The target was a bacterial acyltransferase. Its binding site lay near the start of the chain, where strands and their adjoining loops offered backbone groups for hydrogen bonding beside a patch of hydrophobic side chains.

Target sequence: MITPSELISFPGGRLEIGNSVYINRGTTISAFKSVTIGNNCQIGTHCIITDNDLHSAEDHLARPESRPVVIEDDTWLGTRVIVLKGVTIGRGSSIGAGSVVTRSIPRHSIAAGVPARVIRRLETR

The starting design was a minibinder of 71 residues: EVEPENMQRYRFRSPGSGYTLTIYVYSDGRVDYEVSRNGKPIPARLKNVPKNDPFKLIREFQEYLEEIEKQ

The predicted pose of the binder on its target:
Amino acid sequence: MITPSELISFPGGRLEIGNSVYINRGTTISAFKSVTIGNNCQIGTHCIITDNDLHSAEDHLARPESRPVVIEDDTWLGTRVIVLKGVTIGRGSSIGAGSVVTRSIPRHSIAAGVPARVIRRLETR
Amino acid sequence: EVEPENMQRYRFRSPGSGYTLTIYVYSDGRVDYEVSRNGKPIPARLKNVPKNDPFKLIREFQEYLEEIEKQ
């Protein structure tokens, strides 16, 4: 049996996923207010993407603090990446496996670590 | 038909509704789905079943839920 990915949109929440997106097994995406994944994104196995304070899907009566999460087009998340509330991962960026992204990542960047830090900017003009 | 199908399974739910959408995406690009209520499959018919963008089923499912709540 293949471990499913869990996609959860709490009441009042919005989960949008663009075209040509690949989400590998065991990933959880929780939208309490808004989670948007752009086009041509690749999401590794066992990632966690959430716009709230890591409340479980069972907390349907509480309204914890939520800030929108945006994963822009052409983004690649490695295995076991965690993306926390209020983060925007800029277009064309890659996040190294095992990273915890607590702050937004500029476009065309490679970031990794706990917390994730930009390792290199991909220079595009 | 004799080869096993590799597939990814995605479970979408909105807590409190009692409904779950399960999306099956096969390695050959086929997409199928199942709607269940309180853990039991139901014969739900979503308006549009996209061939290439399986996660668009989430919007179709949400529209389905809105329609059945209007009664």

All structures and binding effects described here were predicted by computation, and none was measured.

In the starting complex, the binder's first strand ran alongside a target strand, with the backbone of binder Arg9, Arg11 and Arg13 hydrogen bonded to that of target Ser5, Leu7 and Ser9. Binder Tyr10 and Phe12, together with Phe55 from the first helix, lay against the hydrophobic patch. Binder Asp53 and Lys56 reached the target loop containing Asn19 and Ser20. Each variant was made from the best design so far and compared with it.

Changing binder Arg9 to Met was predicted to improve binding, and the edit was carried forward. Arginine had rested against target Met1 and Pro4, whereas methionine kept only the Pro4 contact, along with the backbone hydrogen bond to target Ser5. An uncharged side chain may have suited the nonpolar proline ring better, although no new contact accounted for the gain.

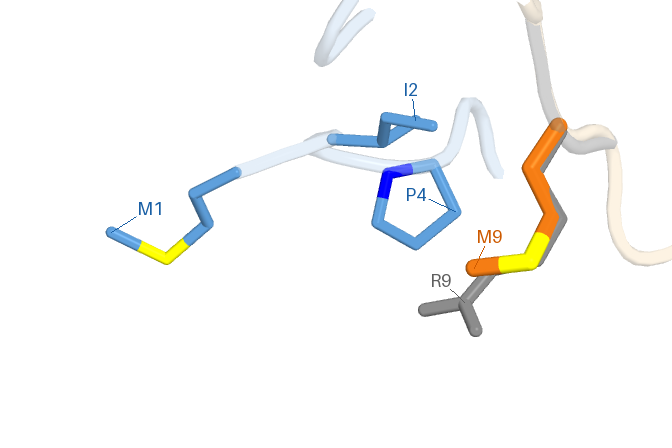
Binder Arg9 to Met, with the old side chain in gray, the new one in orange, and target Met1, Ile2 and Pro4 in blue. The close-ups each come from a single predicted structure, whose polar contacts are dashed; the text counts only contacts that most of the models share.

Next along the binder strand, Tyr10 to Lys made predicted affinity fall steeply. Tyrosine had packed against target Ser5 and Ile23 and hydrogen bonded to the Ile23 backbone. Lysine still bonded to that backbone and added a hydrogen bond to Ser5, but the packing was gone. Polar contacts from a flexible chain apparently could not replace the broad surface of a ring.

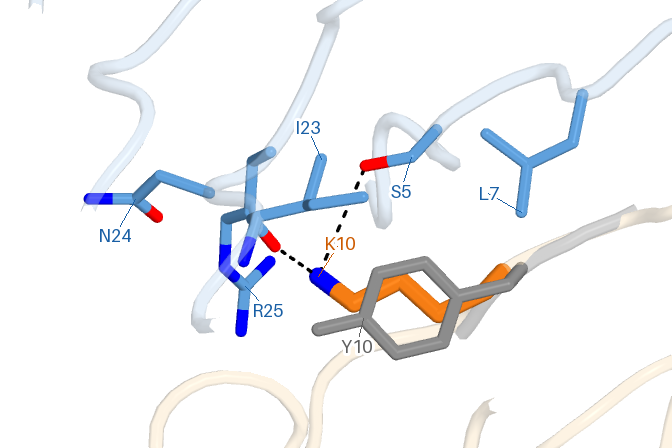
Binder Tyr10 to Lys, with target Ser5, Leu7, Ile23, Asn24 and Arg25.

Binder Phe12 to Gln brought a large predicted loss. The phenyl ring had sat against target Leu7, Ser9 and Leu15. The variant could not be placed reliably on the target, so its contacts were unknown, but a polar amide would plausibly be a poor partner for the leucines.

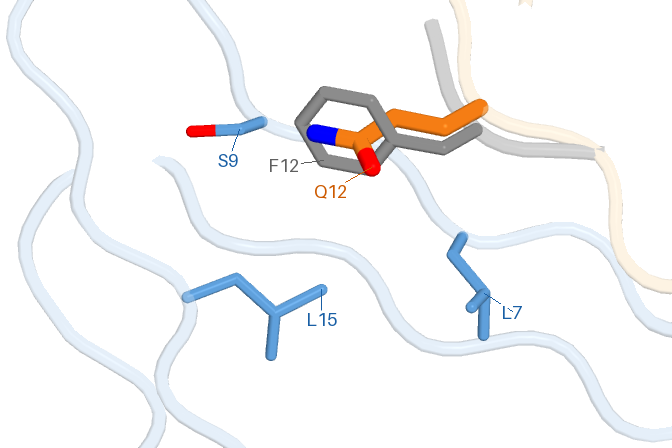
Binder Phe12 to Gln, with the variant superimposed on the earlier design's pose beside target Leu7, Ser9 and Leu15.

With binder Met7 to Gly, earlier in the same strand, predicted affinity stayed about level. Methionine had only grazed target Ile2, and glycine made a backbone hydrogen bond to target Arg25. The side chain seemed to contribute little, or the new bond offset its removal. Met7 was retained.

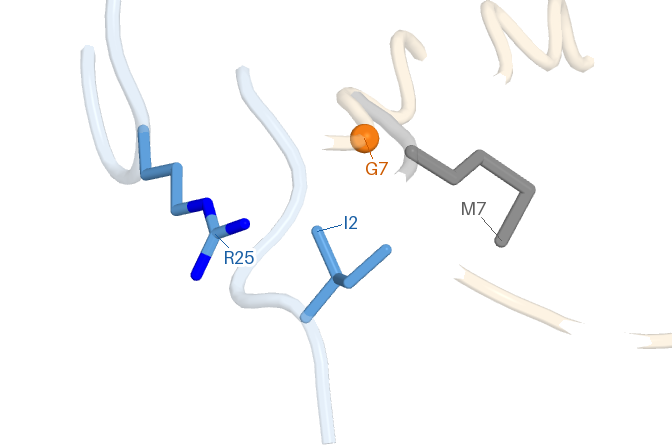
Binder Met7 to Gly, with target Ile2 and Arg25.

The binder loop edit Glu5 to Asp left the modelled interaction essentially unchanged and was not kept. Neither residue had a lasting contact with the target, so shortening the acidic side chain had little to disturb.

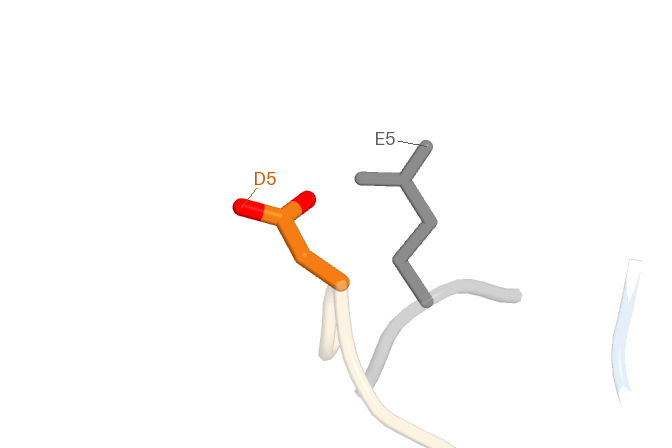
Binder Glu5 to Asp, with no target residue near enough to be drawn.

In the binder's first helix, Lys56 to Glu was predicted to impair binding. Lysine had hydrogen bonded to target Asn19, which glutamate scarcely reached. The edit both removed that bond and reversed the charge, so the cost may have come from placing an acid here as much as from losing the bond.

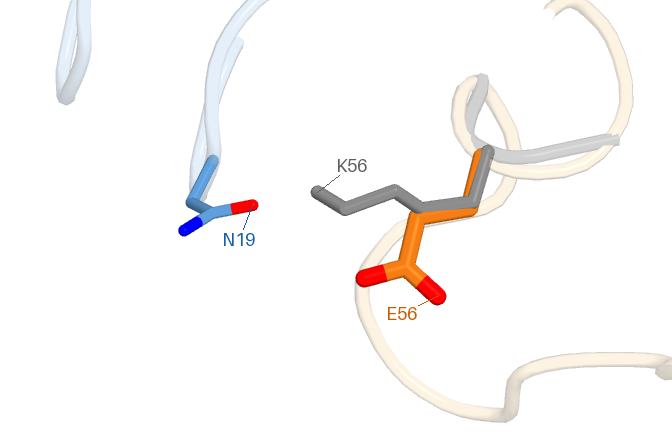
Binder Lys56 to Glu, beside target Asn19.

Back on the binder strand, Arg11 to Asn ranked about the same as the best design so far. Arginine had lain against target Pro4 and Glu6 and formed a salt bridge with the latter. Asparagine preserved the backbone pairing with target Ser5 and Leu7, still packed against Glu6, and hydrogen bonded to it. A neutral polar contact thus seemed able to stand in for the salt bridge, but Arg11 stayed.

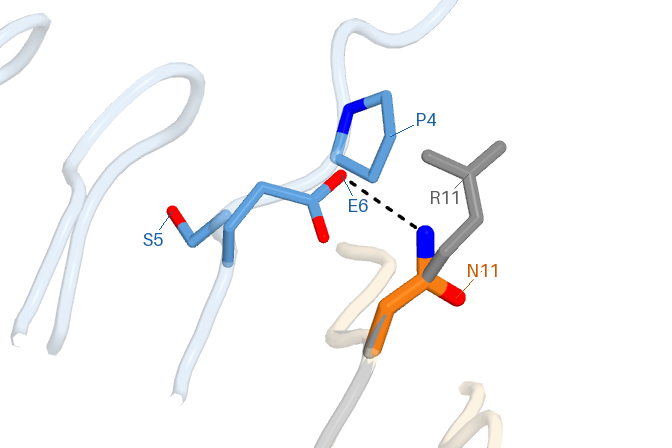
Binder Arg11 to Asn, with target Pro4, Ser5 and Glu6.

Binder Arg11 to Gln weakened the modelled interaction. The backbone pairing survived, but the side chain made none of arginine's contacts with target Pro4 or Glu6. Glutamine is only one methylene longer than asparagine, which suggested that an amide helped only when its geometry let it engage the target.

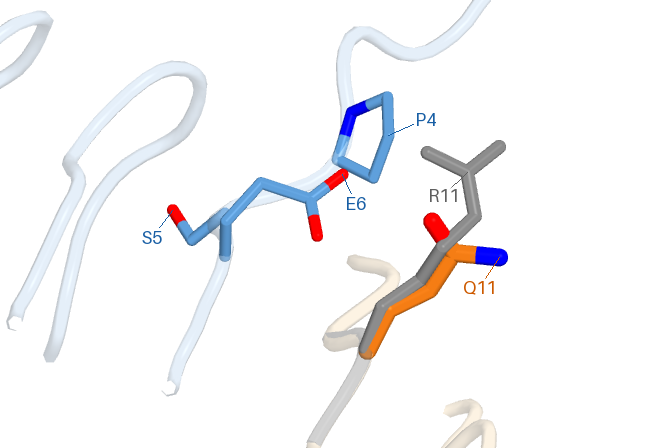
Binder Arg11 to Gln, with target Pro4, Ser5 and Glu6.

In the loop following that strand, binder Ser14 to Pro lowered predicted affinity. Serine had hydrogen bonded to the backbone of target Ser9, while proline merely brushed that residue. The bond from binder Lys56 to target Asn19 also disappeared. Proline has neither a hydroxyl nor a backbone NH to donate, and its rigid ring may also have shifted the loop.

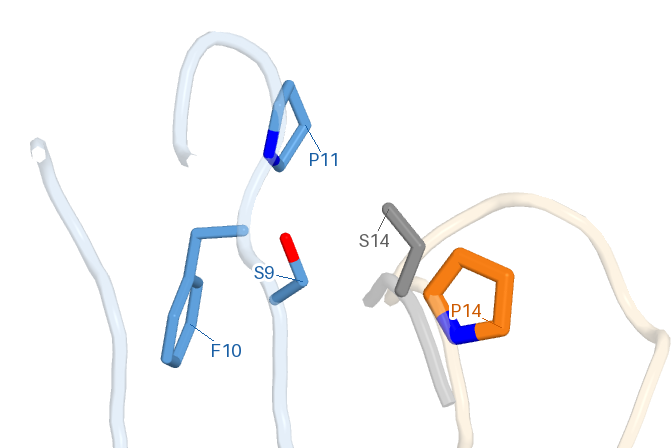
Binder Ser14 to Pro, near target Ser9, Phe10 and Pro11.

The variant carrying binder Arg11 to Asp ranked worse. Its backbone still paired with target Ser5 and Leu7, but a carboxylate now sat close to target Glu6, where arginine had supplied an opposite charge. Exchanging attraction for repulsion was the likely cause.

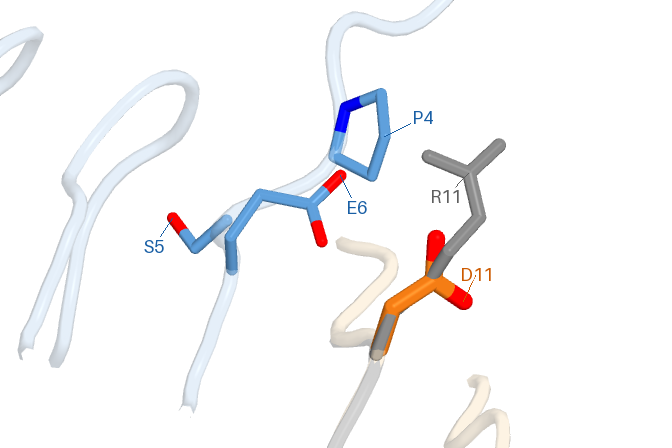
Binder Arg11 to Asp, with target Pro4, Ser5 and Glu6.

Asp53 to Gln, in a binder loop, gave a predicted gain and joined Met9 in the best design so far. Aspartate had packed against target Asn19 and hydrogen bonded to the backbone of target Ser20. Glutamine kept the packing and gave up the bond, while neighbouring binder Asn52 now paired its backbone with that of Ser20. Binder Lys56 lost its hydrogen bond to Asn19, which therefore appeared dispensable. The benefit may have come from a better fit between the loops, or from removing a negative charge.

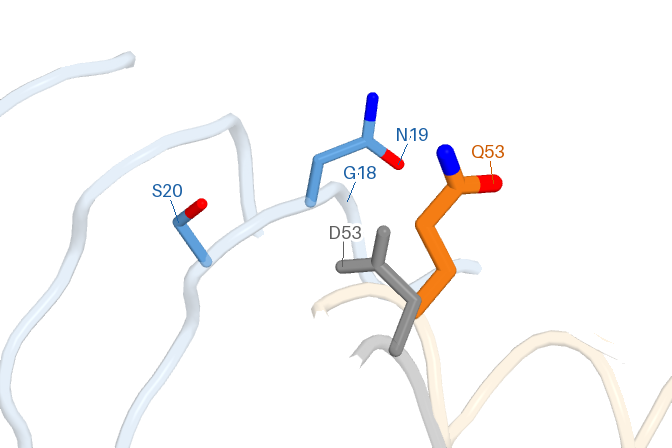
Binder Asp53 to Gln, beside target Gly18, Asn19 and Ser20.

Near the binder's amino terminus, Pro4 to Tyr made no appreciable difference to predicted binding and was not adopted. The loop proline had rested on target Ile2, whereas tyrosine made only glancing contact with target Tyr22. The larger ring apparently found no surface to settle against.

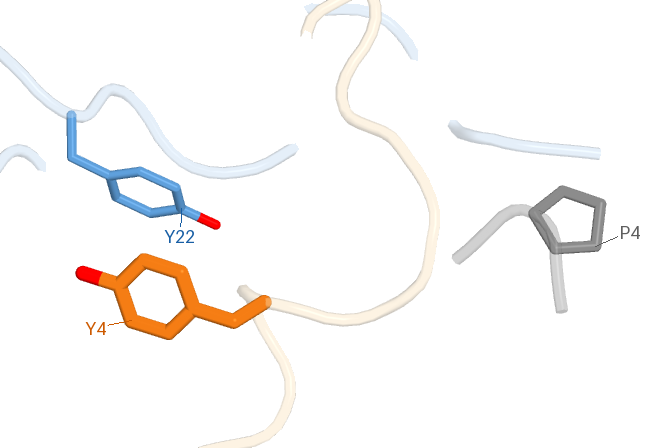
Binder Pro4 to Tyr near target Tyr22, with the old binder superimposed on the new pose.

After binder Glu5 to Met, predicted affinity held steady, and Glu5 remained. Methionine, like both acidic residues before it, formed no persistent target contact. Charge and hydrophobicity seemed to matter little this far from the interface.

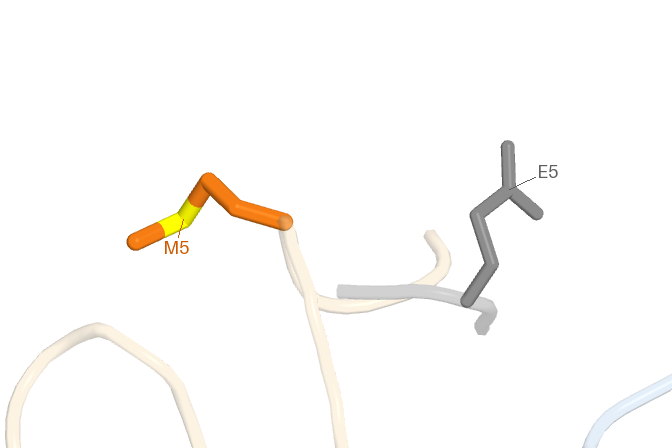
Binder Glu5 to Met, with the old binder superimposed on the new pose and no target residue close enough to show.

On the paired strand, binder Arg13 to Val produced a predicted loss. Like arginine, valine made backbone hydrogen bonds with target Leu7 and Ser9 and packed against target Ile8, so the local contacts did not explain the result. Elsewhere, binder Phe55 lost contact with target Val21, possibly reflecting a small shift in how the binder sat.

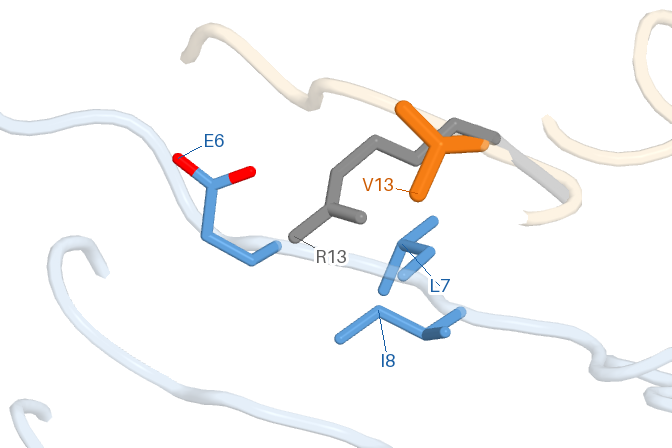
Binder Arg13 to Val, with target Glu6, Leu7 and Ile8.

With Ile58 to Arg in the binder's first helix, the modelled interaction got much weaker. Isoleucine had only lightly touched target Leu7 and Ile17. Arginine formed a hydrogen bond to the backbone of target Leu15 and a salt bridge with target Glu16, and binder Tyr10 gained contact with Leu7. However, binder Phe12 no longer packed against target Leu15, nor binder Arg13 against target Ile8, and the backbone bond between binder Asn52 and target Ser20 was lost. A long, charged residue beside the hydrophobic patch probably disrupted more than its own bonds could repay.

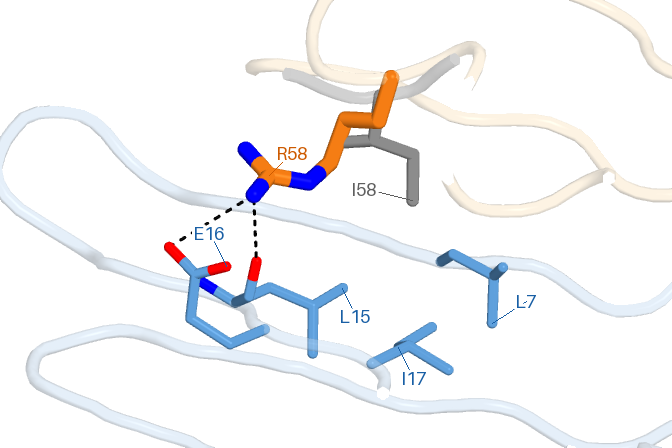
Binder Ile58 to Arg, with target Leu7, Leu15, Glu16 and Ile17.

Binder Arg11 to Ile was roughly neutral for predicted binding and was not carried forward. Isoleucine kept the backbone pairing and the contact with target Pro4, but did not engage target Glu6, which formed a salt bridge with binder Arg13 instead. This handover may have compensated. Across the edits at position 11, predicted affinity held when some binder side chain still met Glu6 favorably and fell when none did.

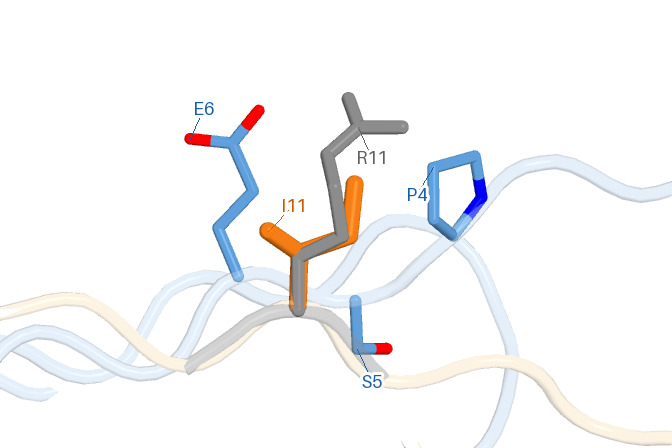
Binder Arg11 to Ile, with target Pro4, Ser5 and Glu6.

The binder helix edit Phe55 to Ile was predicted to impair binding severely. Phenylalanine had spanned target Leu7, Ile17, Val21 and Ile23, of which isoleucine reached only Ile17. Binder Met7 also lost its packing against target Ile2, and binder Asn52 its backbone bond to target Ser20. A salt bridge from binder Arg13 to target Glu6 and a restored bond from binder Lys56 to target Asn19 did not make up the difference. The patch appeared to need the ring's breadth as well as its hydrophobicity.

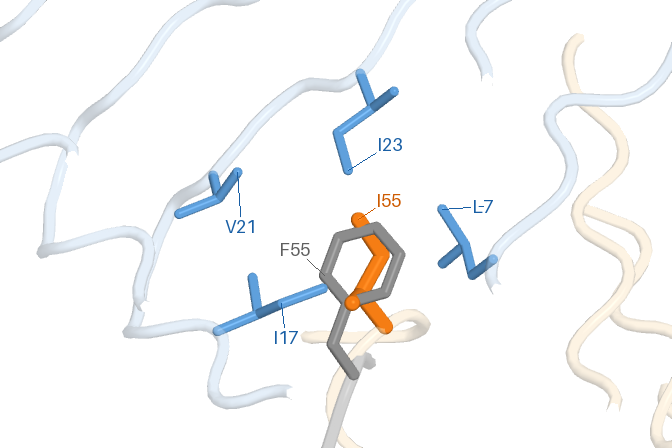
Binder Phe55 to Ile, with target Leu7, Ile17, Val21 and Ile23.

The best design overall combined Arg9 to Met with Asp53 to Gln. It ranked far better than the starting design in predicted binding, and its interface was modelled with confidence.

Final sequence: EVEPENMQMYRFRSPGSGYTLTIYVYSDGRVDYEVSRNGKPIPARLKNVPKNQPFKLIREFQEYLEEIEKQ

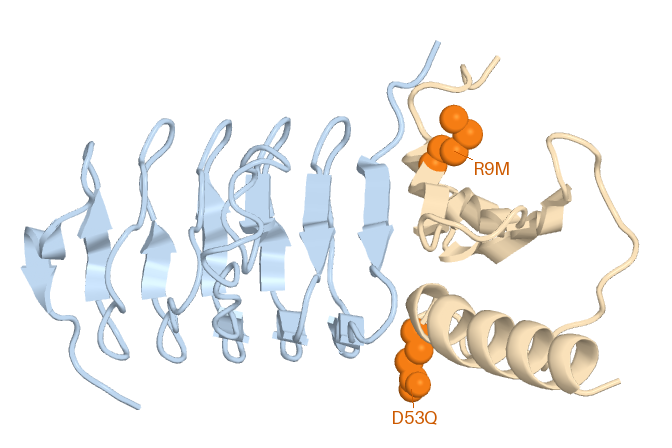
The whole final complex, with the target in pale blue, the binder in pale orange, and the changed side chains, Met9 and Gln53, as orange spheres.

Taken together, the predictions favored a binder that paired a strand with target Ser5, Leu7 and Ser9 and covered the adjacent hydrophobic patch with aromatic rings, supplied here by binder Tyr10, Phe12 and Phe55. Along that part of the binder, they preferred methionine to arginine at position 9, arginine to valine at 13, and a hydrogen-bonding serine to proline at 14. They also favored a partner for target Glu6, either arginine or asparagine at binder position 11 or, with isoleucine there, binder Arg13. Beside target Asn19 and Ser20, neutral glutamine was preferred to aspartate at binder position 53, while the edits tried at binder positions 4, 5 and 7 mattered little.

The changes most strongly disfavored were polar replacements for the rings at binder positions 10 and 12, a smaller aliphatic residue at 55, and arginine in place of the compact isoleucine at 58. Acidic residues at binder positions 11 and 56, and glutamine at 11, were also predicted to be worth avoiding. Where the aromatic packing was lost, added hydrogen bonds and salt bridges did not restore predicted affinity.